# Fitting a minibinder to a mixed surface on methyltransferase H

This site on ribosomal RNA large subunit methyltransferase H from Burkholderia ambifaria posed a problem of mixed chemistry. Methionines, leucines and aromatic rings lay among arginines and acidic side chains, so a binder had to cover greasy surface without stranding charged groups away from water.

Target sequence: MKLFILAVGHKMPGWIASGFDEYTKRMPPELRIELREIKPELRSGGRSADSVMAAERQKIEAALPKGARIVALDERGRDWTTMQLAQALPGWQQDGRDVAFVIGGADGLDPELKARADVLLRISSMTLPHGMVRVLLAEQLYRAWSITQNHPYHRA

Starting design, a helical minibinder of 77 residues: EIEKLLDPSLTLKERLDLAMRIIMDARAKNGDREYRDAYRIARVLAFLGSQKKGVPLDEFYREFDKAFDEAEAEANQ

Predicted structure:
Amino acid sequence: MKLFILAVGHKMPGWIASGFDEYTKRMPPELRIELREIKPELRSGGRSADSVMAAERQKIEAALPKGARIVALDERGRDWTTMQLAQALPGWQQDGRDVAFVIGGADGLDPELKARADVLLRISSMTLPHGMVRVLLAEQLYRAWSITQNHPYHRA
Amino acid sequence: EIEKLLDPSLTLKERLDLAMRIIMDARAKNGDREYRDAYRIARVLAFLGSQKKGVPLDEFYREFDKAFDEAEAEANQ
């Protein structure tokens, strides 16, 4: 099993990239995280939000690992604790499918992609700086793994 | 404003004090969900702000946990 983060957005500020790497570099080989950045679609030229989301969906679908479990990030998704995420990891590893976390652009994820997702997951209800969701996700995956290892410095 | 945790001019102490204020304010106003969100977000943003000053992740977590334990103990009085 390999973990993928498919995130709409590229050319992130250096502190986003560094922060993301700080968490992902600590992941074990069996839970290695691969980031796949999806170039955002522009709203220019009178394009609707729906048109932008649909075009981004096509790019996301092209980047999805074949047969992957899809975990779409959505503000109305399941509000898992770090413990609940940690409890899901062993079952996902035993299943053997790759796991792809999908983060939408400014307008969110296309409804057809969300309907295909195996899980809708909420990472935060707060407004966040651009690109921050991927850093929060990486931190939560690191902490979930730490729980499975009974790491002495873990906090909820 | 939680984005102020990213301000590169803050010392580690100033950043941790701000983080604790944000977290404890959320605890006082909201239920467990908002408190947990504030905790997670403040911890990550405070680390990202501290990273520019070369504070390693392990050192940051020790200082953050110490500050949080003190703030929580004070709030539980």

Every structure and binding effect described here was computed, and none was measured. Each trial made substitutions in the baseline, the best design up to that point, and was judged against it.

## The fourth helix

The first trial put phenylalanine in place of Tyr61 and glutamate in place of Asp69, both on the binder's fourth helix. Tyr61 had only grazed the target's Tyr23, Glu139 and Tyr142, while Asp69 formed a salt bridge with its Arg155. Under these substitutions, predicted binding was worse, and the baseline stood. Phe61 rested against target Tyr153 and Glu69 kept the salt bridge. The lost hydroxyl or the longer, more flexible acid may have been responsible.

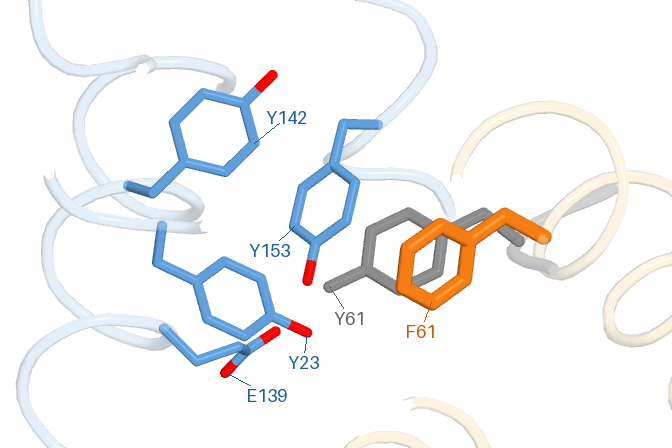
Phenylalanine in place of binder Tyr61, with the old side chain gray, the new one orange, and target Tyr23, Glu139, Tyr142 and Tyr153 blue. Each close-up shows one of several predicted models, with close polar atoms joined by dashes; the text follows the consensus of the predictions, so the two can differ.

## The third helix and an outlying loop

Trial 2 put valine in place of Ile41, which reached from the binder's third helix to the target's Met126, Leu128 and Leu136. Following this substitution, the modelled complex showed essentially unchanged binding, and isoleucine stayed. Valine lost Met126 but still met both leucines, apparently enough for this hydrophobic patch.

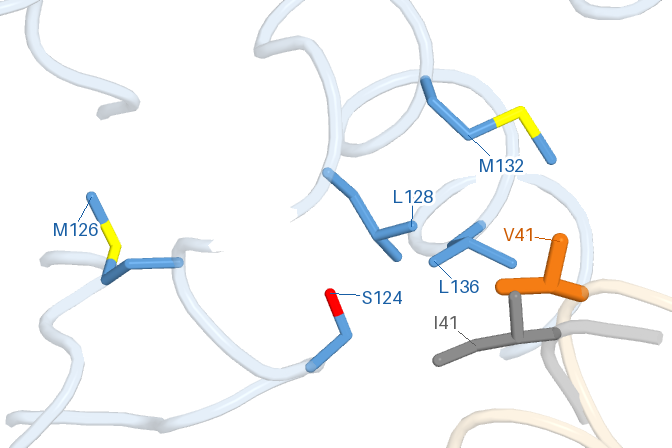
Valine in place of binder Ile41, with target Met126, Leu128 and Leu136.

One turn earlier, trial 3 put glutamine in place of Asp37, which had a salt bridge to target Arg122 and a hydrogen bond to target Ser125. In the predictions, this variant probably performed worse than the baseline, and it was set aside. Glutamine hydrogen-bonded to the target's Asp79 and Ser125 but gave up the ion pair. Some nearby hydrophobic packing also disappeared, so the longer polar side chain may have fitted awkwardly.

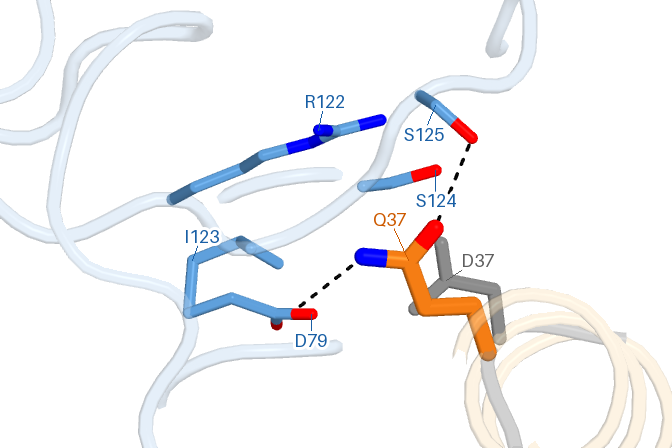
Glutamine in place of binder Asp37, with target Asp79, Arg122 and Ser125.

Trial 4 put lysine in place of Ser9, a binder loop residue with no lasting hold on the target. The variant was predicted to be about as able to bind as before, and was not kept. Lysine found no partner either, and presumably stayed in solvent.

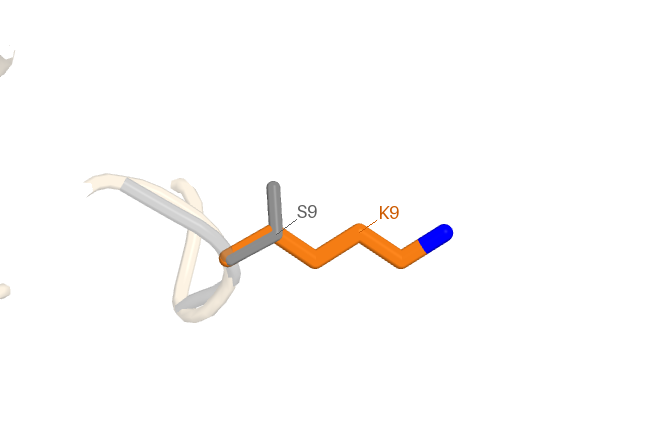
Lysine in place of binder Ser9, with the old binder laid onto the new pose and no target residue close enough to draw.

Trial 5 put leucine in place of Asp37, the binder's link to target Arg122 and Ser125. The computed verdict was roughly binding-neutral, so aspartate remained. Leucine leaned on target Ser124, while the binder's Glu34 took over the salt bridge to Arg122. That compensation, absent with glutamine, may explain why losing the charge was tolerated this time.

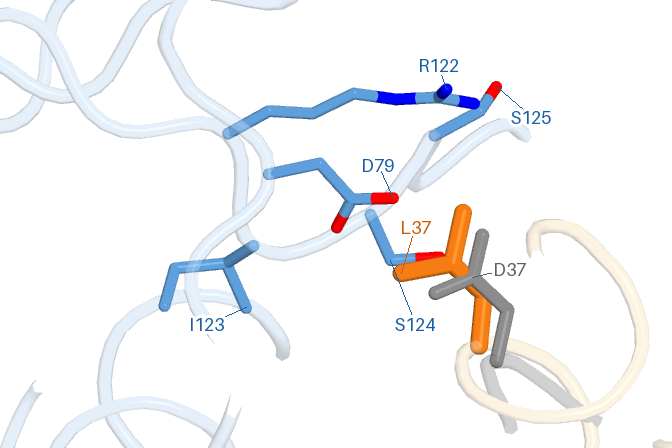
Leucine in place of binder Asp37, with target Arg122, Ser124 and Ser125.

## Around the target's Trp15 and Tyr23

Trial 6 combined methionine in place of Leu57 with phenylalanine in place of Tyr61 on the binder's fourth helix. Leu57 had lain against the target's Tyr23 and Arg26, and Tyr61 had skimmed its Tyr23, Glu139 and Tyr142. Under this pair, predicted affinity went down, and both were dropped. Both new side chains touched target Tyr153, and Met57 kept Arg26 but left Tyr23. Phe61 was shared with the first trial, which made it a suspect, although it was never tested alone.

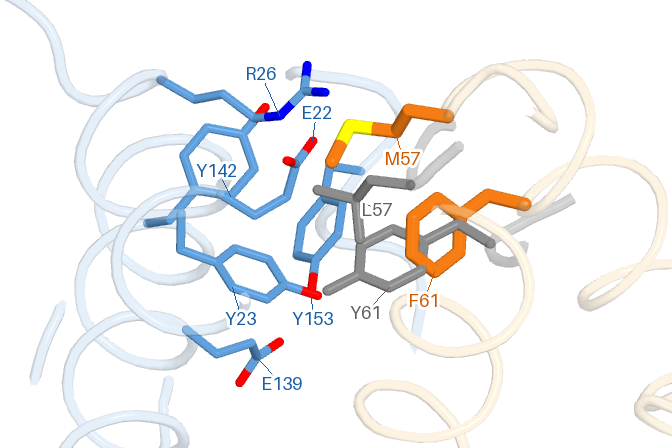
Methionine and phenylalanine in place of binder Leu57 and Tyr61, with target Tyr23, Arg26 and Tyr153.

Trial 7 put arginine in place of Lys52, which sat late in the binder's third helix without a regular partner. Under this substitution, predicted binding was better, and the variant became the baseline. Arg52 lay against target Trp15. Arginine's flat, positively charged guanidinium group suits an electron-rich indole ring, a plausible source of the gain.

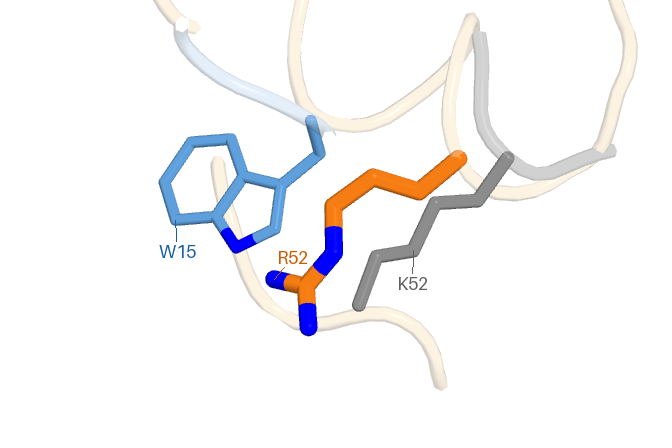
Arginine in place of binder Lys52, with target Trp15.

Trial 8 put valine in place of Ile41 and leucine in place of Gln51, both on the third helix. In this baseline, Ile41 touched the target's Ser124 and Leu128, while Gln51 rested on its Ser18 and hydrogen-bonded to the backbone there and at Gly19. Following these substitutions, the complex showed improved predicted binding, and both were carried forward. Val41 met target Met126, Leu128 and Leu136, and Leu51 covered target Ser18 and Glu22. Valine alone had been neutral earlier, hinting that leucine's packing or helix-forming tendency helped, but the pair could have acted together.

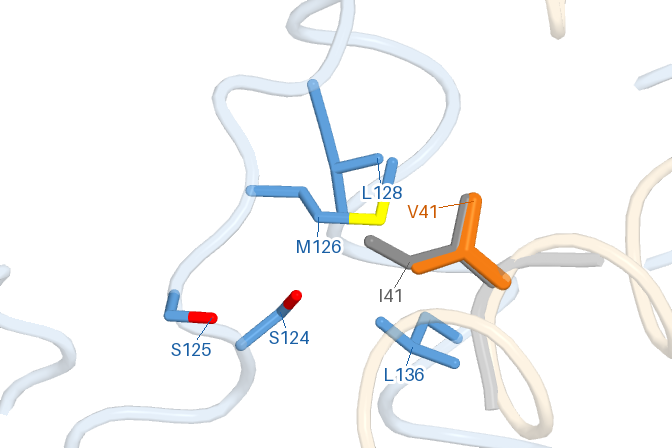
Valine in place of binder Ile41, with target Ser124, Met126, Leu128 and Leu136.

## Around the target's Arg143 and Asp79

Trial 9 put glutamate in place of Asp32 and aspartate in place of Tyr61. Asp32, on the binder's third helix, had no persistent contact, whereas Tyr61 by now touched the target's Tyr23 and Tyr153 and hydrogen-bonded to the former. Against the target, this variant was predicted to perform better than the baseline, and replaced it. Glu32 remained unengaged, while Asp61 formed a salt bridge with target Arg143. Trading a ring for an ion pair seemed the likelier cause, though neither substitution was isolated.

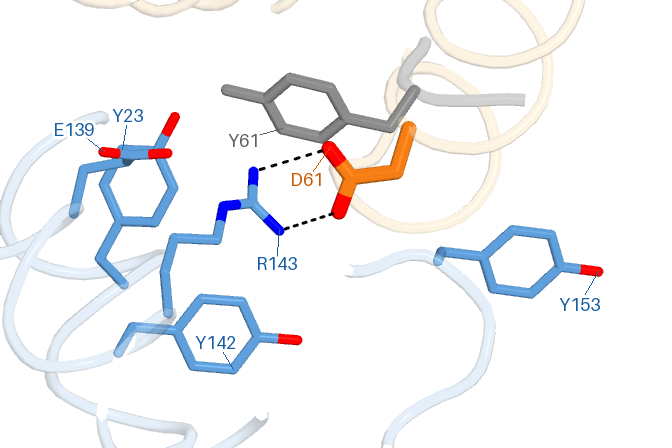
Aspartate in place of binder Tyr61, with target Tyr23, Arg143 and Tyr153.

Trial 10 put lysine in place of Arg40 and tyrosine in place of Asp61. From the third helix, Arg40 had hydrogen-bonded to the target's Gln140 and to its backbone at Trp80 and Ile123, while Asp61 paired with its Arg143. The substitutions were expected to leave the binder less able to bind, and were discarded. Lys40 kept only the bond to Ile123, and Tyr61 exchanged Arg143 for target Tyr23. Lysine lacks arginine's broad spread of hydrogen-bond donors, so either substitution could have contributed.

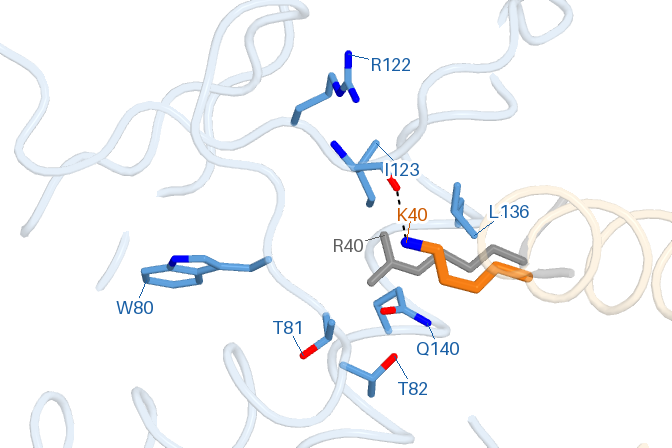
Lysine in place of binder Arg40, with target Trp80, Ile123 and Gln140.

Trial 11 put aspartate in place of Ser9, still unengaged in its loop, and tyrosine in place of Asp61, the partner of target Arg143. In the models, the pair seemed to hurt binding, so the baseline held. Asp9 made no lasting contact. Tyr61 hydrogen-bonded to the target's Tyr23 and Glu139 and touched its Tyr153, which apparently did not make up for the salt bridge.

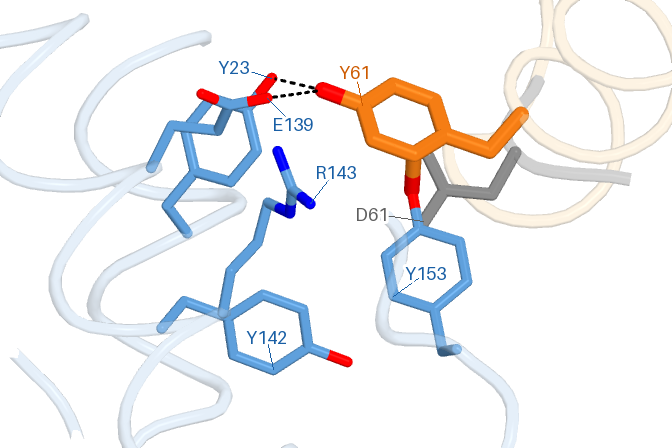
Tyrosine in place of binder Asp61, with target Tyr23, Glu139, Arg143 and Tyr153.

Trial 12 put serine in place of Arg36, a third-helix residue that paired with target Asp79 while lying near the like-charged target Arg122. Under this substitution, computed affinity went down, and arginine stayed. Serine had no steady partner, and the neighbouring bridge from binder Asp37 to Arg122 also vanished. Arg36 therefore seemed to support a wider network of charges.

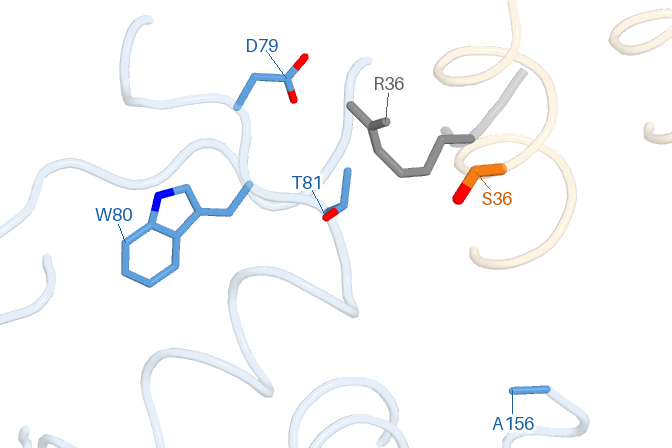
Serine in place of binder Arg36, with target Asp79, Trp80 and Thr81.

Trial 13 put aspartate in place of Arg43, which sat on the binder's third helix close to another positive charge, target Arg143. Under this reversal, predicted binding was far worse, and the baseline was retained. The variant could not be placed reliably on the target, so no contacts explained the loss. Arg43 had paired with target Glu139 in some earlier models, so an acid here may have been repelled by that glutamate.

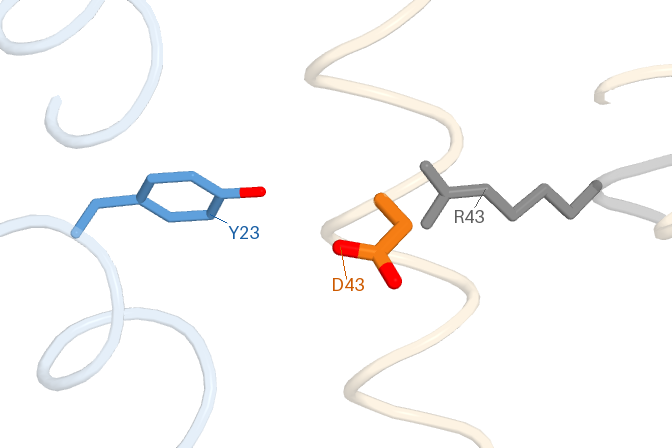
Aspartate in place of binder Arg43, with target Tyr23 and the old binder laid onto the new pose.

Trial 14 put proline in place of Leu12 and tyrosine in place of Asp61. Leu12, on the binder's second helix, had no regular target contact, while Asp61 bridged to target Arg143. Following these substitutions, the modelled complex showed impaired binding, and neither was kept. Pro12 stayed out of the interface, and Tyr61 returned to the target's Tyr23 and Tyr153. Proline can disturb a helix, but every variant that restored this tyrosine had fared worse, pointing toward the lost salt bridge.

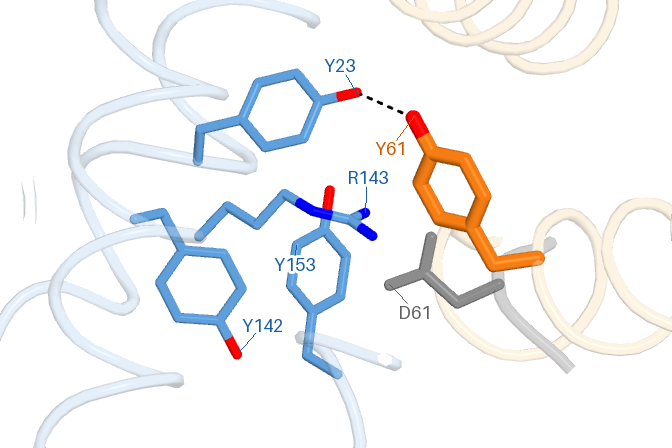
Tyrosine in place of binder Asp61, with target Tyr23, Arg143 and Tyr153.

## The whole interface

The best design came from trial 9 and was predicted to bind far better than the start, with a confidently modelled interface. It differed from the start by carrying Glu32, Val41, Leu51, Arg52 and Asp61.

Final sequence: EIEKLLDPSLTLKERLDLAMRIIMDARAKNGEREYRDAYRVARVLAFLGSLRKGVPLDEFDREFDKAFDEAEAEANQ

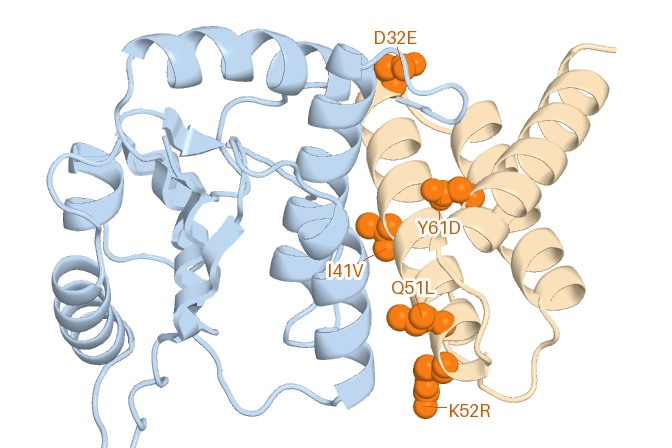
The final complex, with the target pale blue, the binder pale orange and the side chains that differ from the start as orange spheres.

The predictions favored a third helix with a hydrophobic face. Binder Val41, Val44 and Leu45 covered the target's methionine and leucine patch, while binder Phe47, Leu48 and Leu51 followed the target helix from Trp15 to Tyr23. Either valine or isoleucine served at binder position 41, and arginine was preferred to lysine at 52, against the target's tryptophan.

Around that face, the predictions favored well-placed charges: binder Arg36 for target Asp79, probably Arg40 for the target's backbone and Gln140, and probably aspartate at 61 for target Arg143. Binder position 37 accepted aspartate or leucine, with glutamine likely poorer. The models argued against shortening binder Arg36 to serine and, less directly, against a ring at 61. Above all, they disfavored aspartate in place of binder Arg43, even with a target arginine close by.